The starting design was a 72-residue minibinder that lay against a bacterial IS200/IS605 family transposase, pairing one strand with the edge of the target's sheet and resting a long helix across its face.

Target sequence: MEIDSRRHSRSALGYHFVFGTKRRWRVFFGKVEAALKRVLSEASSGAGYGLELVGVDGDHVHLFVTAPPDTPPSEVARRLKGVSARRMRAIFPCLDRRVPGGSLWSPSFFVASVGAISEGAVRRYVAAQGASA

Starting binder: EFSEEEIRRLVREVMANRDKDEVTFNVPDFPLRVYPIKDDDDDDEELSEEILEEEAYLVIKATLEFIEAIRQ

Predicted starting complex, target first:
Amino acid sequence: MEIDSRRHSRSALGYHFVFGTKRRWRVFFGKVEAALKRVLSEASSGAGYGLELVGVDGDHVHLFVTAPPDTPPSEVARRLKGVSARRMRAIFPCLDRRVPGGSLWSPSFFVASVGAISEGAVRRYVAAQGASA
Amino acid sequence: EFSEEEIRRLVREVMANRDKDEVTFNVPDFPLRVYPIKDDDDDDEELSEEILEEEAYLVIKATLEFIEAIRQ
Repeated sequence: MEIDSRRHSRSALGYHFVFGTKRRWRVFFGKVEAALKRVLSEASSGAGYGLELVGVDGDHVHLFVTAPPDTPPSEVARRLKGVSARRMRAIFPCLDRRVPGGSLWSPSFFVASVGAISEGAVRRYVAAQGASA
Repeated sequence: EFSEEEIRRLVREVMANRDKDEVTFNVPDFPLRVYPIKDDDDDDEELSEEILEEEAYLVIKATLEFIEAIRQ
């Protein structure tokens, strides 16, 4: 006989994103990379999202983000791109010269998901990525 | 585990259906959903088909890996 004392059932929408830099400029190294990870983490927390995984290459970033139910993926992308572009330009003014018009990111064209997921599923996925990497 | 051929097939399907709000594939026990995003804030940046295919590939592969991880 099992008795589940965890009566709340919490699920979230899990999304995989790729954000690429304008014109695929390779800029995310060293302290720029470190700042980007911090900025994305802060932006996610401030929006009520979970930034569960972040992988940075020189010209793009891979994200696994959990968001409250009924949050459209385009809203998540728009929020994270907007905040991160503003914050990164403030920290590194040289980025403004490389990307006239104030944008850091290219348009995103795709996001992928399996829909609503549990916190347990998120933990299993994150653990699997750490063990493999 | 998903082969590269399977992933590439899914990418081709997504690319062919970029005008939809959602493209769904039934992977065993889980839907794989891909959402084309229409970002009309973009100015005149021109992106090649290869870049779009790479983005689709990366999000599909990551989500298939998620599905494999949670099946256990």

Binder R33, Y35 and I37 made backbone hydrogen bonds to target S113, V111 and F109. The binder's second helix ran from target R24 past V18 and H16 to Y125, both binder helices gathered around target F110, and an acidic binder loop met target K22. All structures and binding outcomes here were predicted by computer, and none was measured. Each variant was built on the best design so far, called the parent.

The first variant combined I37->L and A56->V. On the pairing strand, I37 had touched target S108, F109 and V111, while A56 in the second helix faced target F110. Computed binding went down sharply. The binder shifted, L37 met target P107 instead of pairing with F109, and the first helix left F110. Crowding at position 56 was one possible cause, and the parent was kept.

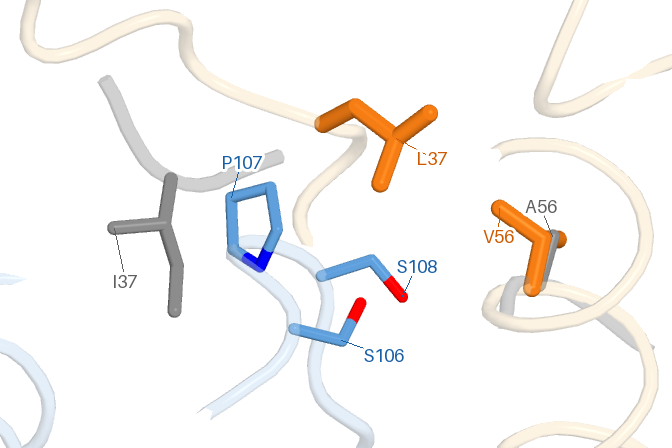
I37->L and A56->V near target S106, P107 and S108, with the parent laid onto the new pose (old side chains gray, new ones orange, target residues blue). In every panel, a dashed line is a polar contact in that particular model; the discussion ignores those that don't recur across predictions.

M15->K and L58->Y changed a first-helix contact with target F110 and a second-helix contact with target V18 and H62. Predicted binding was reduced. In a shifted pose, K15 had no lasting partner, Y58 lay against target R24, and part of the strand pairing came undone. The tyrosine may have been too large for the leucine's place.

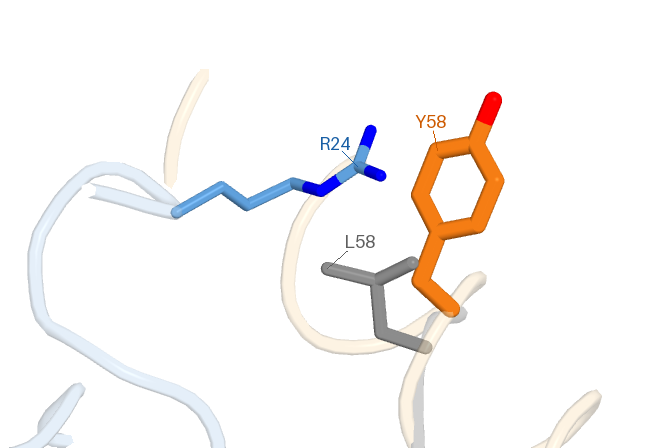
L58->Y beside target R24, with the parent overlaid on the new pose.

Next came D39->E, in the acidic loop beside target P107, and A69->V, near the second helix's end against target Y125. Computed binding went up, and this variant became the parent. E39 formed a salt bridge with target K81 and a hydrogen bond to the S108 backbone, probably thanks to its extra methylene. V69 added target A128, so either substitution could have contributed.

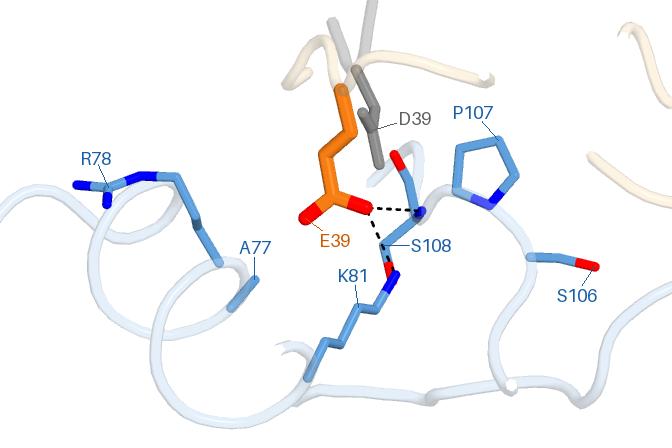
D39->E among target K81, P107 and S108.

P36->Y replaced a strand proline resting on target F110, and T63->A removed a helix threonine that hydrogen-bonded to target H16 and touched S113. The pair was predicted to impair binding severely. The binder sat differently, with Y36 on target P107 and A63 on F110. Losing the hydroxyl may have unmoored the helix, though the strand had changed too.

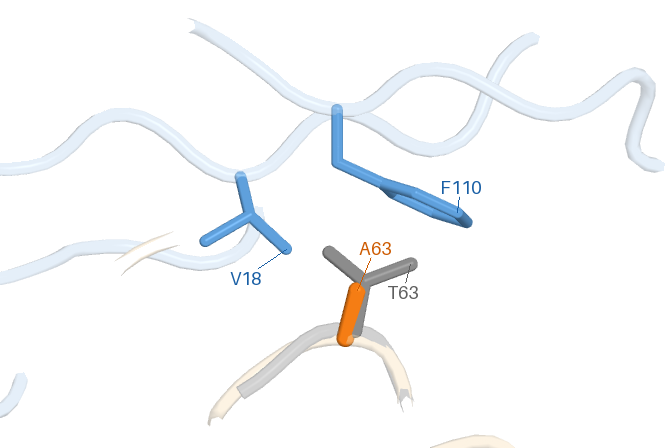
T63->A near target V18 and F110, with the parent overlaid on the new pose.

E54->Q, at a helix position with no regular target partner, accompanied T63->G at the contact with target H16. Predicted binding was greatly reduced. In an altered pose, Q54 only grazed target R24, and G63 brushed target H16, V18 and F110. Glycine lacks the hydroxyl and tends to destabilize helices, making it the likelier cause.

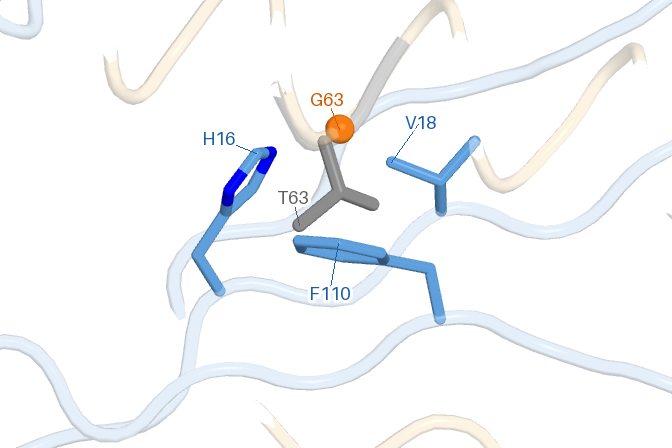
T63->G near target H16, V18 and F110, with the parent overlaid on the new pose.

P36->I, beside target F110, was paired with E55->L, which removed a helix glutamate hydrogen-bonded to the backbone of target F109 and F110. Computed binding went down. I36 stayed on F110 and L55 touched target V18, H60 and F110, but binder M15, R18 and V34 lost F110. The leucine's packing apparently did not make up for what was lost.

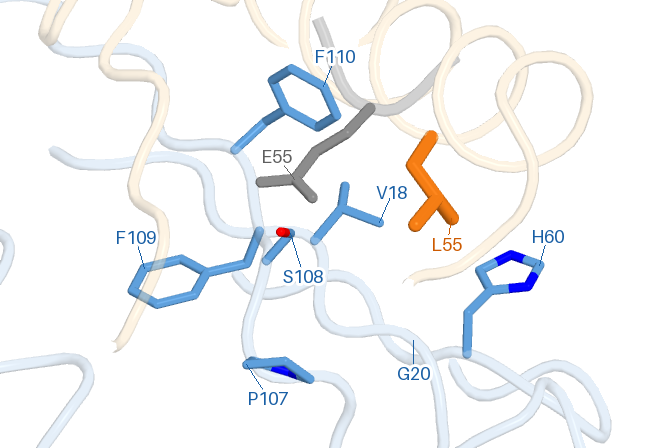
E55->L among target V18, H60, F109 and F110.

D40->L altered a loop residue with no stable contact, and F66->V shortened a helix side chain lying among target H16, F64, V114, I117 and Y125. Predicted binding was essentially unchanged, and the parent stayed. L40 found no partner, and V66 kept only target V114 and Y125, suggesting that the ring contributed less than its broad contact implied.

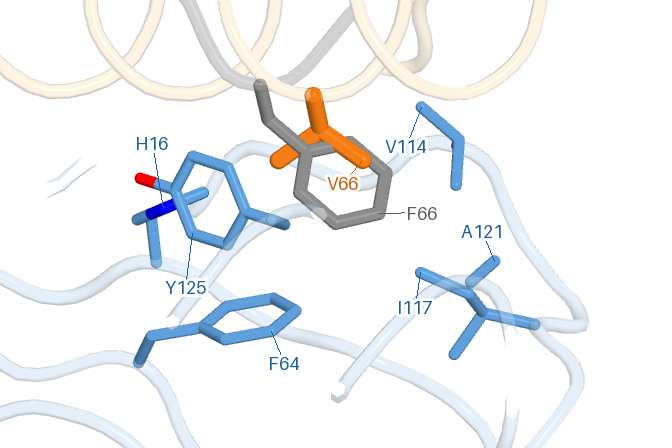
F66->V among target H16, F64, V114, I117 and Y125.

D41->Q and V59->D followed. Loop residue D41 had paired with target K22 and touched P107, while helix residue V59 sat on target F17, V18 and A112. Computed binding dropped steeply, and the binder could not be placed reliably. No new contacts could be assigned, but burying a charge on that nonpolar patch was the more plausible cause.

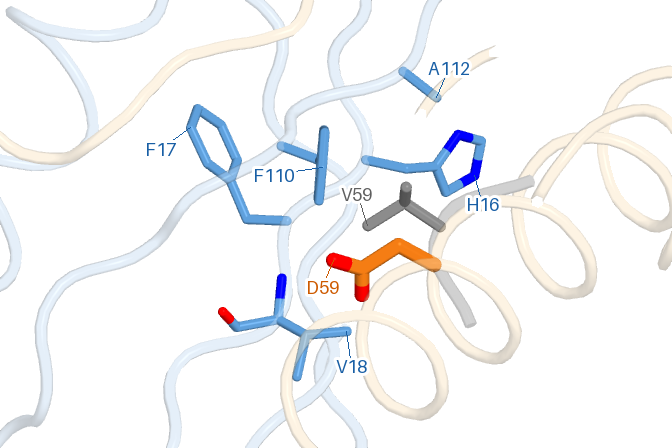
V59->D near target F17, V18 and A112, with the variant laid onto the parent's pose.

R33->W changed the strand residue paired with target S113, and E39->K reversed the charge facing target K81. Together they were predicted to impair binding. W33 kept its backbone bond and added target V114 and G115, whereas K39 retained only target P107. The lost salt bridge and hydrogen bond probably outweighed the tryptophan's packing.

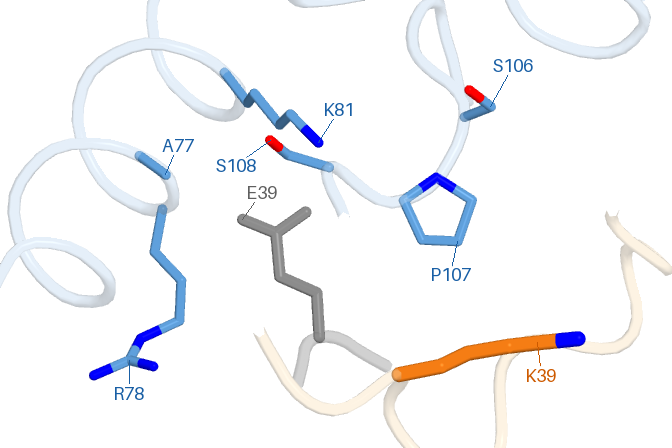
E39->K near target R78, K81, P107 and S108.

In the second helix, L52->F and A56->M enlarged residues touching target F109 and F110, respectively. Predicted binding was much reduced. Both new side chains lay on F110, while binder V14, M15 and R18 lost it. As with valine at 56, added bulk seemed to displace the first helix from that ring.

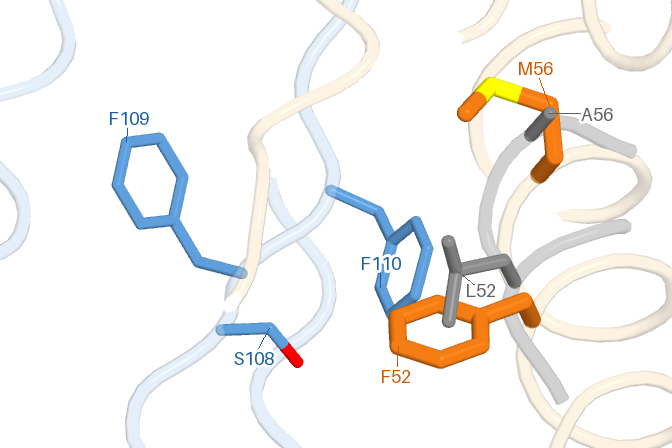
L52->F and A56->M beside target S108, F109 and F110.

L52->Y and E55->I replaced the leucine on target F109 and the glutamate bonded to the nearby target backbone. Computed binding declined. Y52 hydrogen-bonded to target S106 and I55 touched target V18 and F110, but binder I37 lost some packing. Like leucine, isoleucine may have offered too little in exchange for the glutamate's hydrogen bonds.

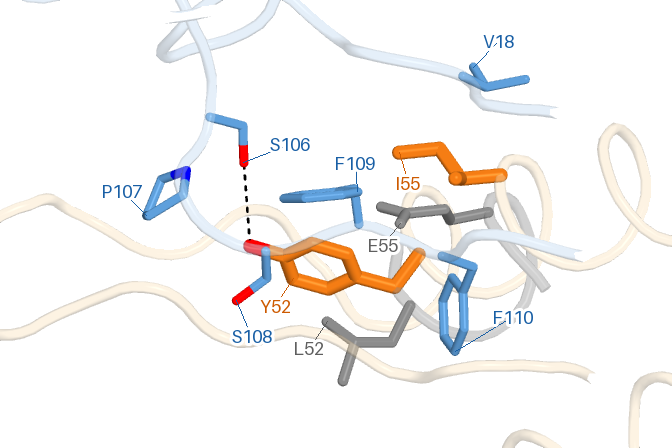
E55->I and L52->Y among target V18, S106, S108 and F110.

D43->W and A56->W put tryptophans in place of a loop aspartate paired with target K22 and the alanine on target F110. Computed binding went far down. W43 lay along target K22, S106 and P107 without the salt bridge. W56 touched target F110, and binder V14, M15 and R18 again lost it, strengthening the inference that position 56 had little room.

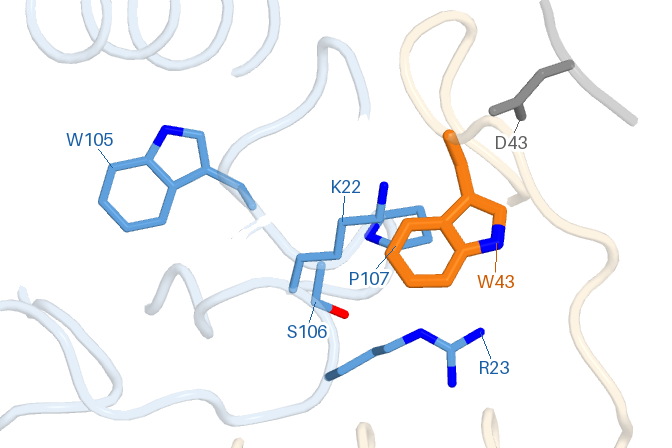
D43->W near target K22, S106 and P107, with the parent overlaid on the new pose.

L47->K changed a loop contact with target P107 and F109, and F66->K changed the ring near target F64 and Y125. Predicted binding was reduced. K47 hydrogen-bonded to target S106, and K66 reached target E52 and Q129. However, binder T63 lost its bond to target H16 and binder V69 left target Y125 and A128, so the new polar contacts may have unseated the helix end.

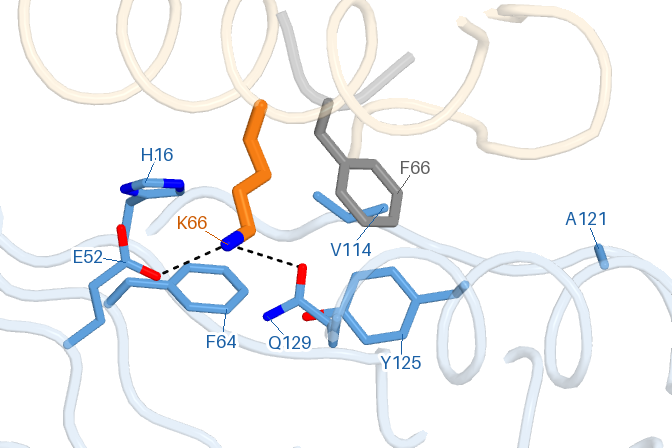
F66->K among target H16, E52, F64 and Q129.

P36->Y, at the strand contact with target F110, was then combined with E55->Y, at the glutamate bonded to the target backbone. Predicted binding improved, making this the new parent. Y36 hydrogen-bonded to target S108 and still touched F110, while Y55 spread over target V18, G20 and H60. The long ring plausibly repaid the lost hydrogen bonds, although neither tyrosine was tested alone. The result also pointed to T63->A as the likelier problem in the earlier Y36 variant.

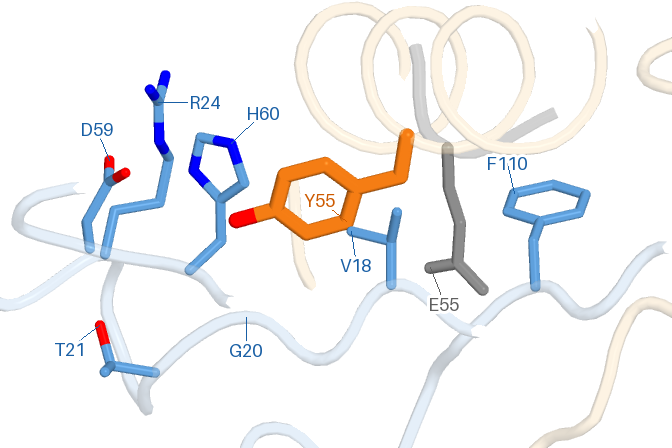
E55->Y among target V18, G20, R24 and H60.

Y55->R replaced that tyrosine on target V18, G20 and H60, and F66->L replaced the ring between target H16 and Y125. Computed binding held about level, so the parent was retained. R55 touched target V18 and F110 despite the like charge of nearby R24, and L66 kept target H16, F64 and Y125. Reach may have mattered more than aromaticity at 55.

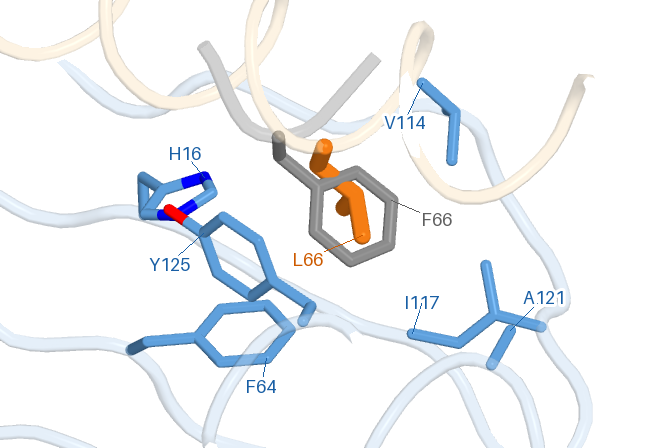
F66->L among target H16, F64 and Y125.

E4->D, at a first-helix position without a lasting target contact, came with F66->E on the patch around target F64. Predicted binding was little changed, and neither was carried forward. D4 stayed unengaged. E66 touched target F64, I117 and Y125 and hydrogen-bonded to H16 as binder T63 gave up that bond, perhaps an even exchange.

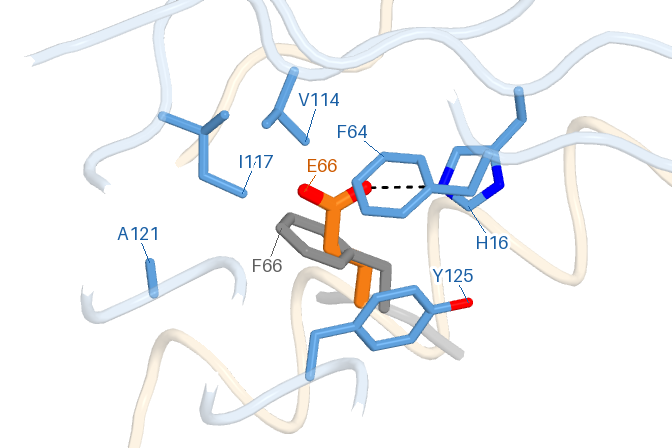
F66->E among target H16, F64, I117 and Y125.

M15->I and V34->M altered first-helix and strand residues that by then only brushed the target, M15 at F110 and V34 at F110, V111 and A112. The pair was predicted to impair binding. I15 settled on target F110 and M34 on A112, while binder R18 lost target F110 and binder V59 lost target F17. These small exchanges did not clearly explain the decline.

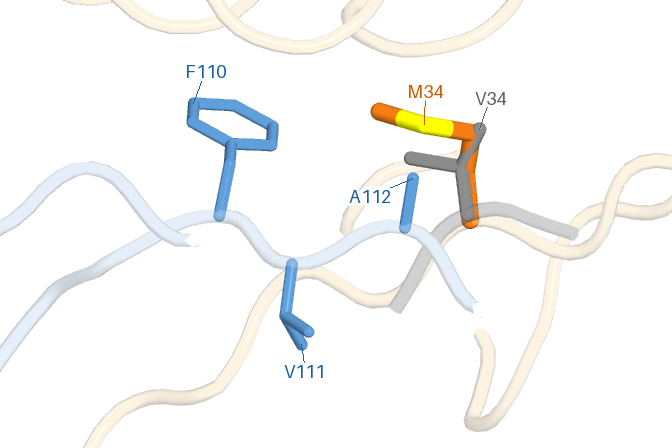
V34->M beside target F110, V111 and A112.

The best design carried P36->Y, D39->E, E55->Y and A69->V. Its predicted binding was greatly improved over the start, and its interface was modelled with confidence.

Final binder: EFSEEEIRRLVREVMANRDKDEVTFNVPDFPLRVYYIKEDDDDDEELSEEILEEYAYLVIKATLEFIEVIRQ

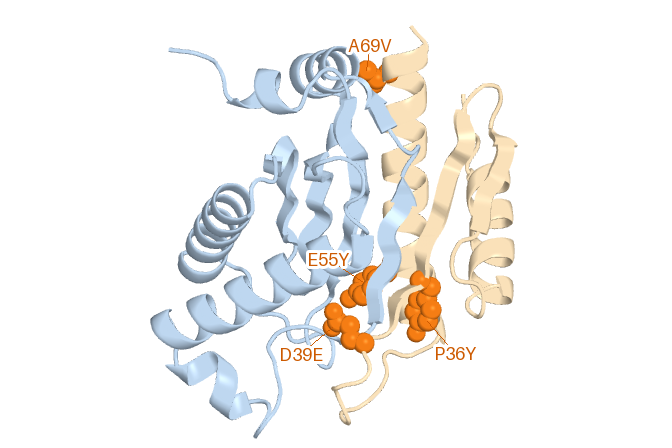
The final complex, with the target pale blue, the binder pale orange and the side chains that differ from the start as orange spheres.

Overall, the predictions favored a binder that kept its strand paired through positions 33, 35 and 37 and enclosed target F110 between its helices. Along the second helix they favored a small alanine at 56, a nonpolar valine at 59 and a threonine at 63 able to hydrogen-bond to target H16. The gains came in pairs: glutamate at 39 reaching target K81 together with valine at 69, and tyrosines at 36 and 55 reaching target S108 and the V18, G20 and H60 surface. Binder position 66 was permissive, accepting valine, leucine or glutamate.

The largest predicted losses accompanied extra bulk at binder position 56, a negative charge at 59 or removal of the hydroxyl at 63. Variants with lysine at 39 or 66, leucine or isoleucine at 55, or tyrosine at 58 were also disfavored. Because every substitution had a companion, these preferences remained inferences, best supported at 56 and 63, where different replacements gave the same result.